# Shaping a nanobody against a single-stranded DNA-binding protein

The target was a single-stranded DNA-binding protein, one of a class that coats and protects exposed DNA strands. Its site combined β-strands bearing hydrophobic and charged side chains with a proline-rich stretch near the C-terminus.

Target sequence: MSNTQKLTIIAINSRTGVSAKTGRPYSMHEAQCILTEGVADATGVMSEQIKVGRVNVADELKDTVPGDYVADFKLFVSRDGELVARIVGLKALTVSRPAPPATEKKAA

Starting nanobody: QLQLVESGGGLVQAGGSMRLSCAASGSDFDYIMGWHRQAPGKQRELVAAIHGKNAGYDDSVKGRFTISRDNTKNTVYLQMNSLKVEDTAVYYCARYDPYPSPNLYWGQGTQVTVSS

Here is the predicted structure of the unmutated complex.
């Protein structure tokens, strides 16, 4: 498949509380994301699409800094019995690219 | 030096339209740009993003808001149509910069108030 995906995490919004149903503490962590997809058209020309989305992340990932990542997903069964995806691993992409040079002289 | 300066906010009646602008100083334009909003008592949320000519939207604004950019002016726009009272918020322009370390640059924000 020629399609690829890149996940950009912009922010993680967290909620904590106590479940009214079970009386136990809970925390939920929702990443606000940009998904970038590479797709080929019928002639093989690559193009890029972006989408805005949200996805829950595992508790141990709640402090993930903004950046580009490859995500590992796992399906979980929600309290209502639905299968939902959650990010359970993140591998940062930013360490593999050199920083661009400073552009102070050309700022106007 | 990157500066993001929003303009165009104000008071508008429900059903109306408004266009926000975000002027970016500096020379580097090939980053993801976005508009976020923060209503009173709520967390800041991403509502639209653009990279090159490709735009993406949160479902709450899809079909009503359009993000675009003018590379010759280093300016990003948010056209907001069919405005609702729940669109009332401070709107922030943002730039996501992955290097040298990931960072999200913010403008000062511009208030949009939608009255019924």
């Amino acid at each position: 498949m020629s399609n690829t995906q890149k996940l950009t995490i912009i922010a993680i919004n967290s909620r904590t509380g106590v479940s009214a149903k079970t009386g136990r503490p809970y925390s939920m962590h929702e990443a606000q994301c940009i998904l970038t997809e590479g797709v080929a058209d019928a002639t093989g020309v690559m193009s890029e699409q972006i989408k805005v989305g949200r996805v829950n992340v595992a508790d141990e990932l709640k402090d993930t800094v903004p950046g580009d990542y490859v995500a590992d997903f796992k399906l979980f069964v929600s309290r209502d019995g639905e299968l939902v995806a959650r990010i359970v691993g993140l591998k940062a992409l930013t360490v593999s690219r050199p920083a661009p040079p400073a552009t102070e002289k050309k700022a106007a | 030096q990157l500066q993001l300066v929003e303009s165009g906010g104000g008071l508008v009646q429900a059903g109306g339209s408004m266009r926000l602008s975000c002027a970016a100083s500096g020379s580097d334009f090939d980053y993801i740009m976005g508009w976020h909003r923060q209503a009173p008592g709520k967390q800041r949320e991403l509502v639209a993003a653009i990279h090159g000519k490709n735009a993406g939207y949160d479902d709450s604004v899809k079909g009503r808001f359009t993000i675009s950019r003018d590379n010759t002016k280093n300016t990003v726009y948010l056209q907001m149509n069919s405005l609702k009272v729940e669109d009332t918020a401070v709107y922030y322009c943002a730039r996501y910069d992955p290097y040298p370390s990931p960072n999200l640059y913010w403008g000062q924000g511009t208030q949009v108030t939608v009255s019924s």

All structures and outcomes here were computed rather than measured, with effects judged by comparing predicted interfaces. Residues are numbered sequentially along each chain, not by an antibody scheme. Each round mutated the running best, beginning with the starting nanobody.

## CDR2 and the middle of CDR3

In round 1, following G56F/Y57V, the complex was predicted to be less stable. The binder's Gly56 had grazed target Ile50, Lys51 and Val52, and its Tyr57 had just reached that same valine. The variant could not be placed reliably, so its contacts offered no explanation. A phenyl ring may have been too bulky for the glycine's spot, but neither mutation was tested alone.

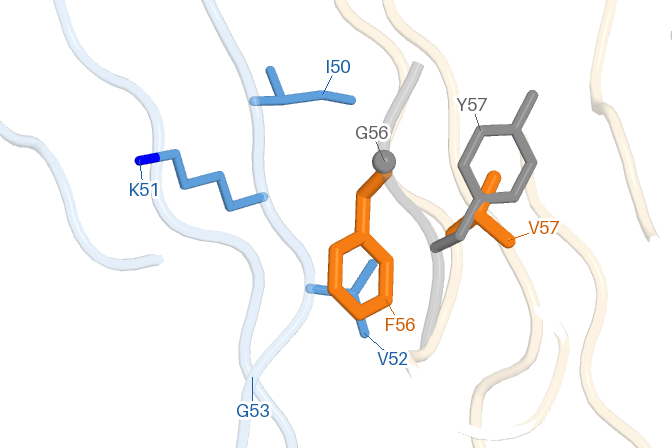
G56F/Y57V laid onto the earlier pose near target Ile50, Lys51, Val52 and Gly53, with old side chains gray, new ones orange and target residues blue. Only one of the repeated predictions is pictured each time, with dashes for its possible hydrogen bonds; the text goes by what most predictions agree on, which may be fewer bonds.

In round 2, the model suggested that P100G raised affinity, and the variant became the running best. The proline had skimmed target Ala99, and the glycine only skimmed target Arg97. The gains lay elsewhere: binder Tyr96 hydrogen-bonded to target Asp68, the backbone of binder Tyr99 bonded to target Arg97, and binder Leu104 met target Ile10, although binder Pro102 left target Gly67. Removing the rigid proline probably let CDR3 settle more comfortably.

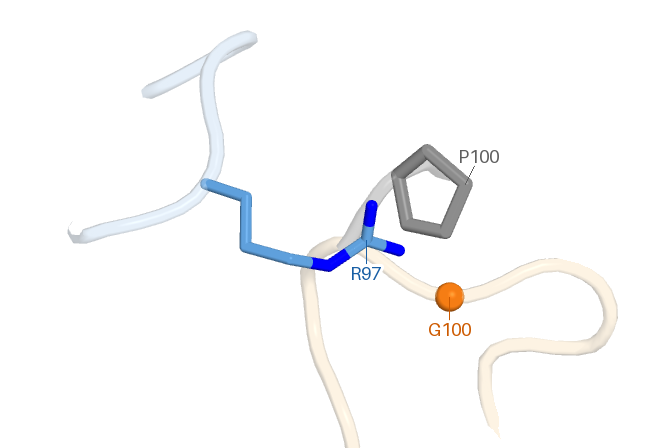
P100G near target Arg97, with the old binder laid onto the new pose.

With H51K in place in round 3, predicted binding rose, and the mutation was kept. Binder His51 had hydrogen-bonded to target Glu48. Lysine formed a salt bridge there and still lay against target Ile50. Pairing a full positive charge with the glutamate apparently outweighed any repulsion from the target's nearby Lys6.

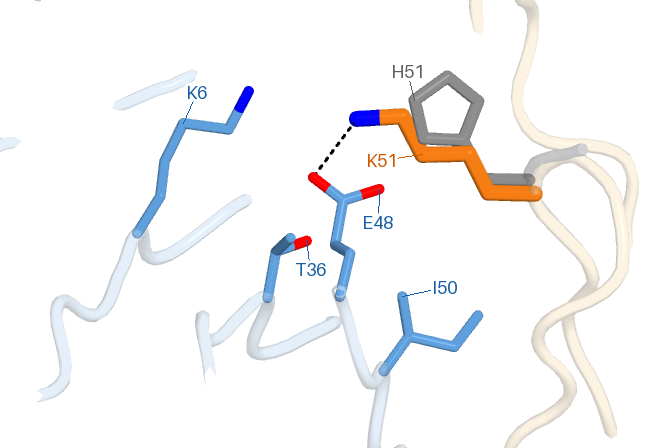
H51K with target Lys6, Thr36, Glu48 and Ile50.

Round 4 set Y99D against the running best, and the prediction was far worse. Binder Tyr99 had rested along target Val95, Ser96, Arg97 and Pro98, whereas aspartate only brushed target Asp68. The binder shifted, its Gln43 losing a hydrogen bond to the backbone of target Ser14 and its Leu104 leaving target Pro66. A short, charged side chain probably could not replace the ring's broad packing surface.

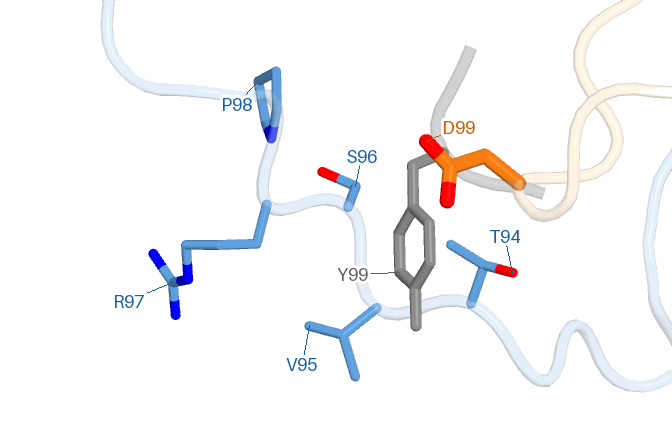
Y99D with target Thr94, Val95, Ser96, Arg97 and Pro98.

Compared with the running best, the binder carrying K51Y/N54R in round 5 showed a large loss of predicted affinity. Its Tyr51 found no lasting contact, giving up the salt bridge to target Glu48. Binder Asn54 had hydrogen-bonded to that glutamate's backbone, but arginine merely grazed target Glu48 and Ile50. Losing both polar links was the likely cost, though each mutation's share was unclear.

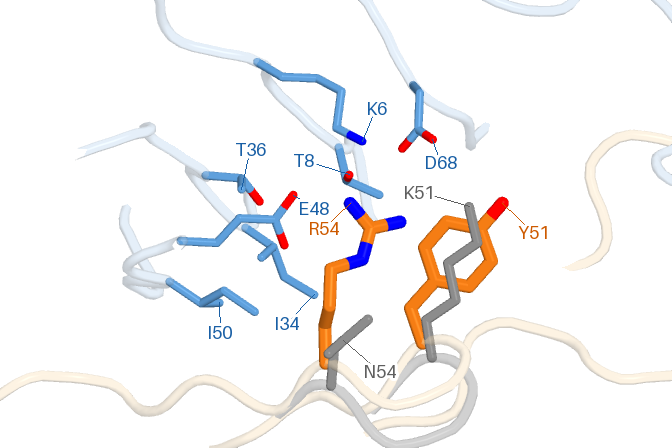
K51Y/N54R near target Lys6, Ile34, Glu48 and Ile50, with the old binder laid onto the new pose.

## Across the target's strands

Following D58E in round 6, the modelled complex was about equally stable, so the binder kept Asp58. Both acids formed a salt bridge with target Arg54. The longer glutamate also packed against that arginine, to no evident benefit.

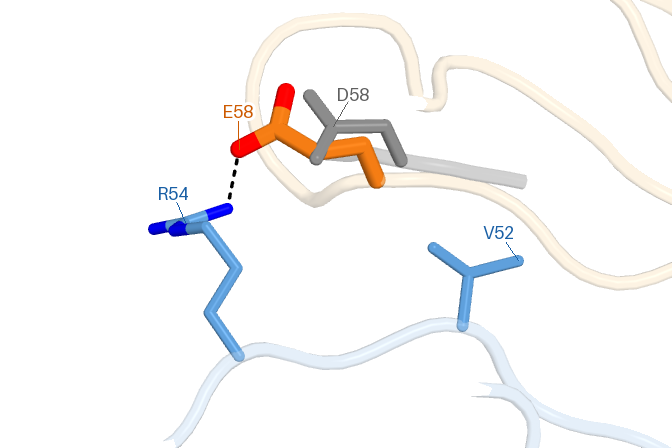
D58E with target Val52 and Arg54.

In round 7, Y96R left predicted affinity far lower than before. Binder Tyr96 had nestled against target Thr8, Ile10, Pro66 and Gly67 while hydrogen-bonding to the backbone and side chain of target Asp68. Arginine retained only the packing with Thr8 and Gly67, and formed no salt bridge with the aspartate. This partly hydrophobic patch seemed to suit a flat ring better than a flexible, charged chain.

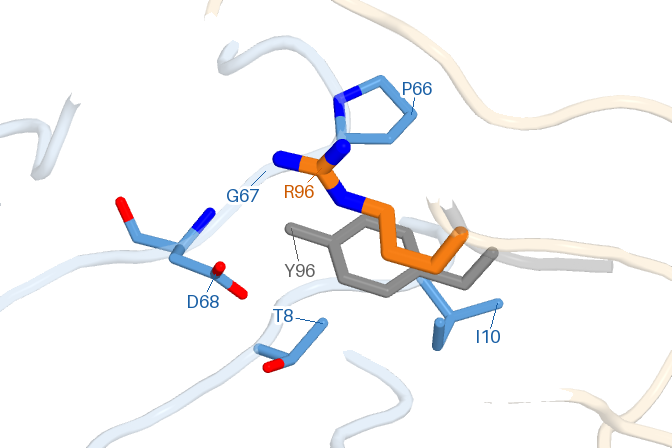
Y96R with target Thr8, Ile10, Pro66, Gly67 and Asp68.

With A49D/G100D in round 8, computed binding fell sharply, and no reliable pose emerged. Binder Ala49 had sat against target Ile34, where an aspartate might have buried an unpaired charge. Binder Gly100 had hardly touched the target, but replacing it might have restricted CDR3. Either mutation could have been responsible.

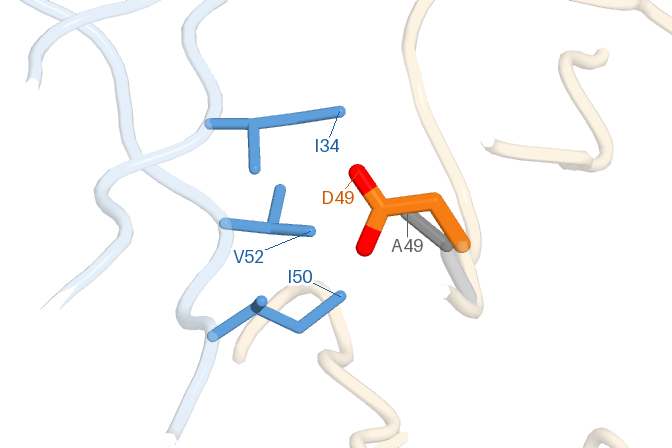
A49D laid onto the earlier pose near target Ile34, Ile50 and Val52.

## CDR3 and the surrounding contacts

Round 9 tried F29Y/N103W, which was predicted to be worse than the running best. Binder Phe29 had lacked a steady partner, and tyrosine only just reached target Arg97. Binder Asn103 had brushed target Pro66, while tryptophan bonded to that proline's backbone and packed against it and target Gly67. However, binder Gln43 and Arg44 lost hydrogen bonds to target Ser14 and Asn13, respectively, and binder Leu104 left target Ile10. Those losses may have outweighed the local gain.

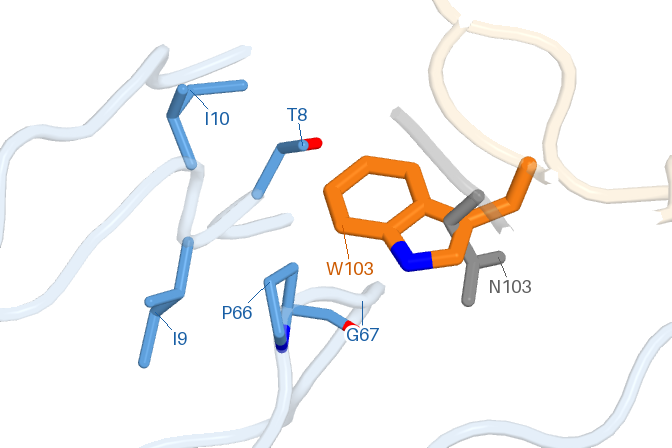
N103W with target Thr8, Ile9, Ile10, Pro66 and Gly67.

In round 10, the binder carrying Y96N showed a large drop in predicted affinity relative to the running best. Of the tyrosine's contacts, asparagine kept only target Ile10. The pose moved, and binder Leu104 came away from target Pro66. Although asparagine can form hydrogen bonds, it was probably too short to span the patch and reach target Asp68.

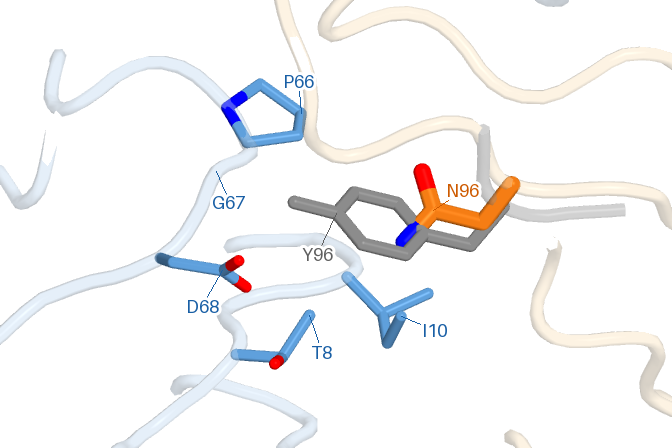
Y96N with target Thr8, Ile10, Pro66, Gly67 and Asp68.

After G100W in round 11, the complex was computed to be less stable. Where glycine had skimmed target Arg97, tryptophan packed against the target's Pro100 and Lys105, and the binder changed position. Together with round 2, this suggested that a small, flexible residue was worth more here than extra contact.

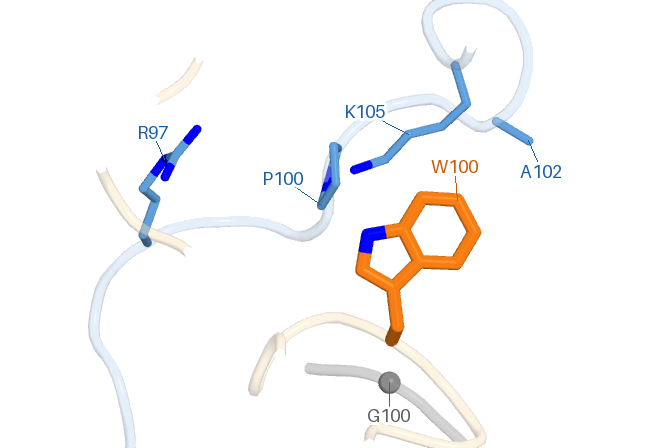
G100W with target Arg97, Pro100, Ala102 and Lys105.

In round 12, the model suggested that D58N left affinity about where it was, and the mutation was not kept. The neutral amide gave up the salt bridge with target Arg54 and made only glancing contact with it and target Val52. The bridge evidently added little, perhaps because water competed well for both charges.

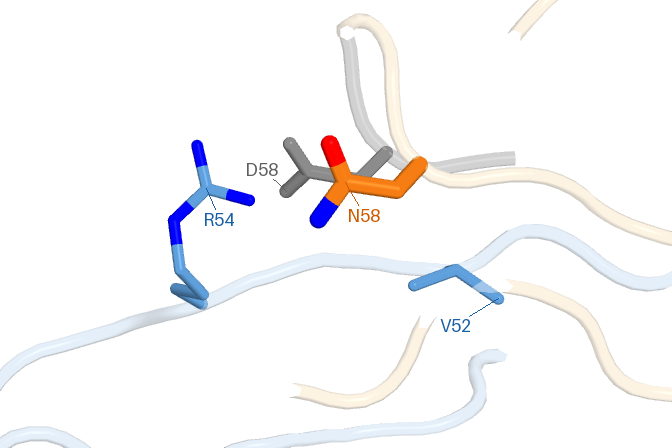
D58N with target Val52 and Arg54.

With Y96V/L104R in place in round 13, predicted binding fell steeply. Valine scarcely reached target Thr8 and Ile10 and lacked the tyrosine's bonds to target Asp68. Binder Leu104 had packed against target Ile10 and Pro66, but arginine only grazed target Pro66, Pro100 and Lys105. The pose shifted, and a new salt bridge from binder Glu45 to target Arg54 did not compensate. Since replacing Tyr96 alone had already been costly, the leucine's contribution remained uncertain.

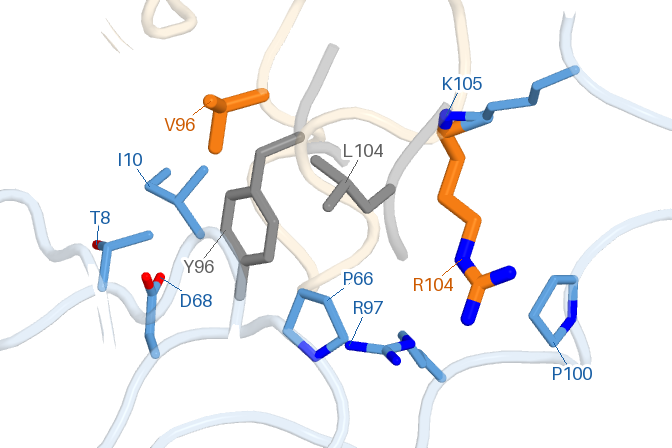
Y96V/L104R with target Thr8, Ile10, Pro66, Asp68, Arg97, Pro100 and Lys105.

## Acidic residues in CDR1 and CDR2

Round 14 compared D28E with the running best, and the two were predicted to be roughly equivalent. Neither acid made steady contact with the target, which probably explained the indifference. The binder kept Asp28.

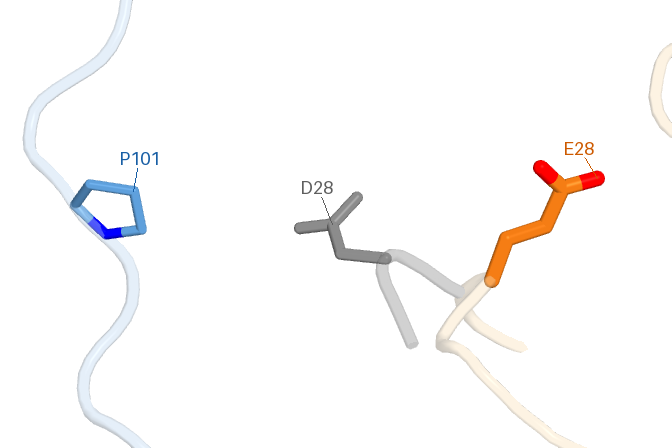
D28E with target Pro101.

In round 15, the binder carrying D58I showed essentially no change in predicted affinity, and the running best stood. Isoleucine traded the salt bridge for faint contact with target Val52 and Arg54. Acidic, neutral polar and hydrophobic side chains had now all fared alike here, suggesting that the position contributed little.

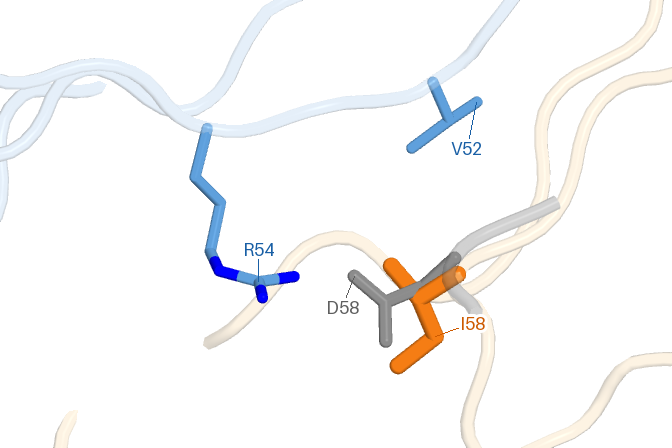
D58I with target Val52 and Arg54.

## CDR3 between the strands and the tail

Following Y99Q/L104K in round 16, the modelled complex was far less stable. Glutamine lost the tyrosine's packing along target Val95 to Pro98, only brushing target Lys6, Asp68 and Val95. Lysine exchanged the leucine's hydrophobic partners for slight contact with target Glu104 and Lys105. As the pose shifted, binder Tyr96 also lost part of its hold. The result echoed round 4, though L104K may have added to the damage.

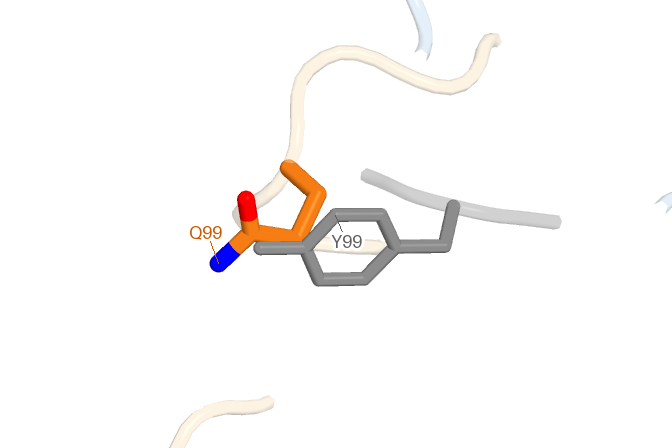
Y99Q with the old binder laid onto the new pose and no target residue close enough to draw.

In round 17, the model suggested that P98M/N103R raised affinity, and both mutations were kept. Binder Pro98 had only skimmed target Asp68 and Val95, whereas methionine packed against target Thr8, Pro66, Gly67 and Asp68. Binder Arg103 lost the asparagine's light touch on target Pro66 and found no steady partner.

The loop's other contacts changed too. Binder Tyr96 exchanged target Thr8 and Gly67 for Ile34, binder Gly100 formed a backbone-to-backbone hydrogen bond with target Val95, and binder Pro102 regained target Gly67. In the framework, Gln43 lost its bond to target Ser14. The flexible, nonpolar methionine plausibly suited its new surroundings, but neither mutation was isolated, so the credit belonged to the pair.

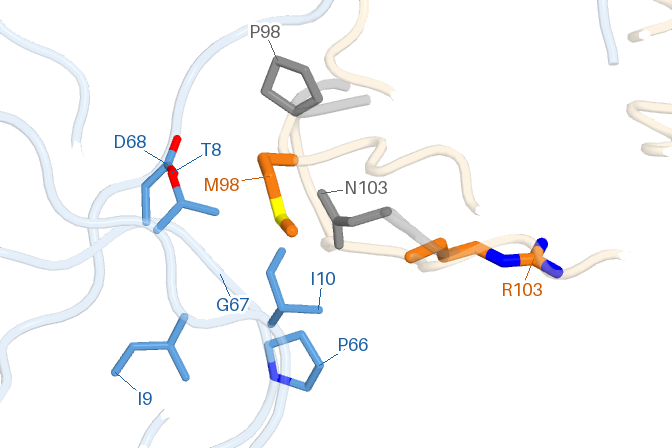
P98M/N103R with target Thr8, Ile9, Ile10, Pro66, Gly67 and Asp68.

## The whole interface

The best design overall carried H51K/P98M/P100G/N103R. It was predicted to bind far better than the starting nanobody, and its interface was modelled with confidence.

Final sequence: QLQLVESGGGLVQAGGSMRLSCAASGSDFDYIMGWHRQAPGKQRELVAAIKGKNAGYDDSVKGRFTISRDNTKNTVYLQMNSLKVEDTAVYYCARYDMYGSPRLYWGQGTQVTVSS

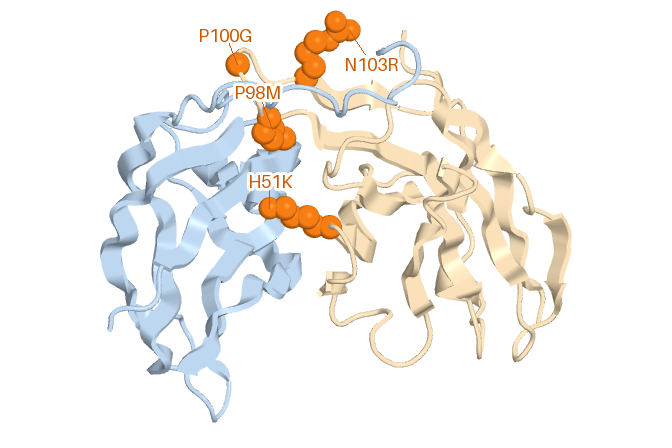
The final complex, with the target pale blue, the binder pale orange and the side chains changed by H51K/P98M/P100G/N103R as orange spheres.

The predictions favored a CDR3 anchored by tyrosines: Tyr96 against target Ile10 and Ile34, and Tyr99 along target Val95 to Pro98. Around them, they favored a flexible glycine at binder position 100 and the pairing of Met98 with Arg103. The binder's hydrophobic Leu104, against target Ile10 and Pro66, looked worth keeping, though it was never changed alone.

In CDR2, they favored a positive side chain at position 51 facing target Glu48. Less certainly, they supported keeping binder Asn54 for its bond to that glutamate's backbone, small residues at binder positions 49 and 56, and tyrosine at 57. Binder position 58 tolerated every replacement tried, despite its salt bridge.

The predictions argued against swapping either anchoring tyrosine for a smaller or charged residue, putting a rigid or bulky residue at binder position 100, or giving up the polar links to target Glu48. They also cautioned against chasing new contacts with large side chains when the rest of the interface had to shift or let go.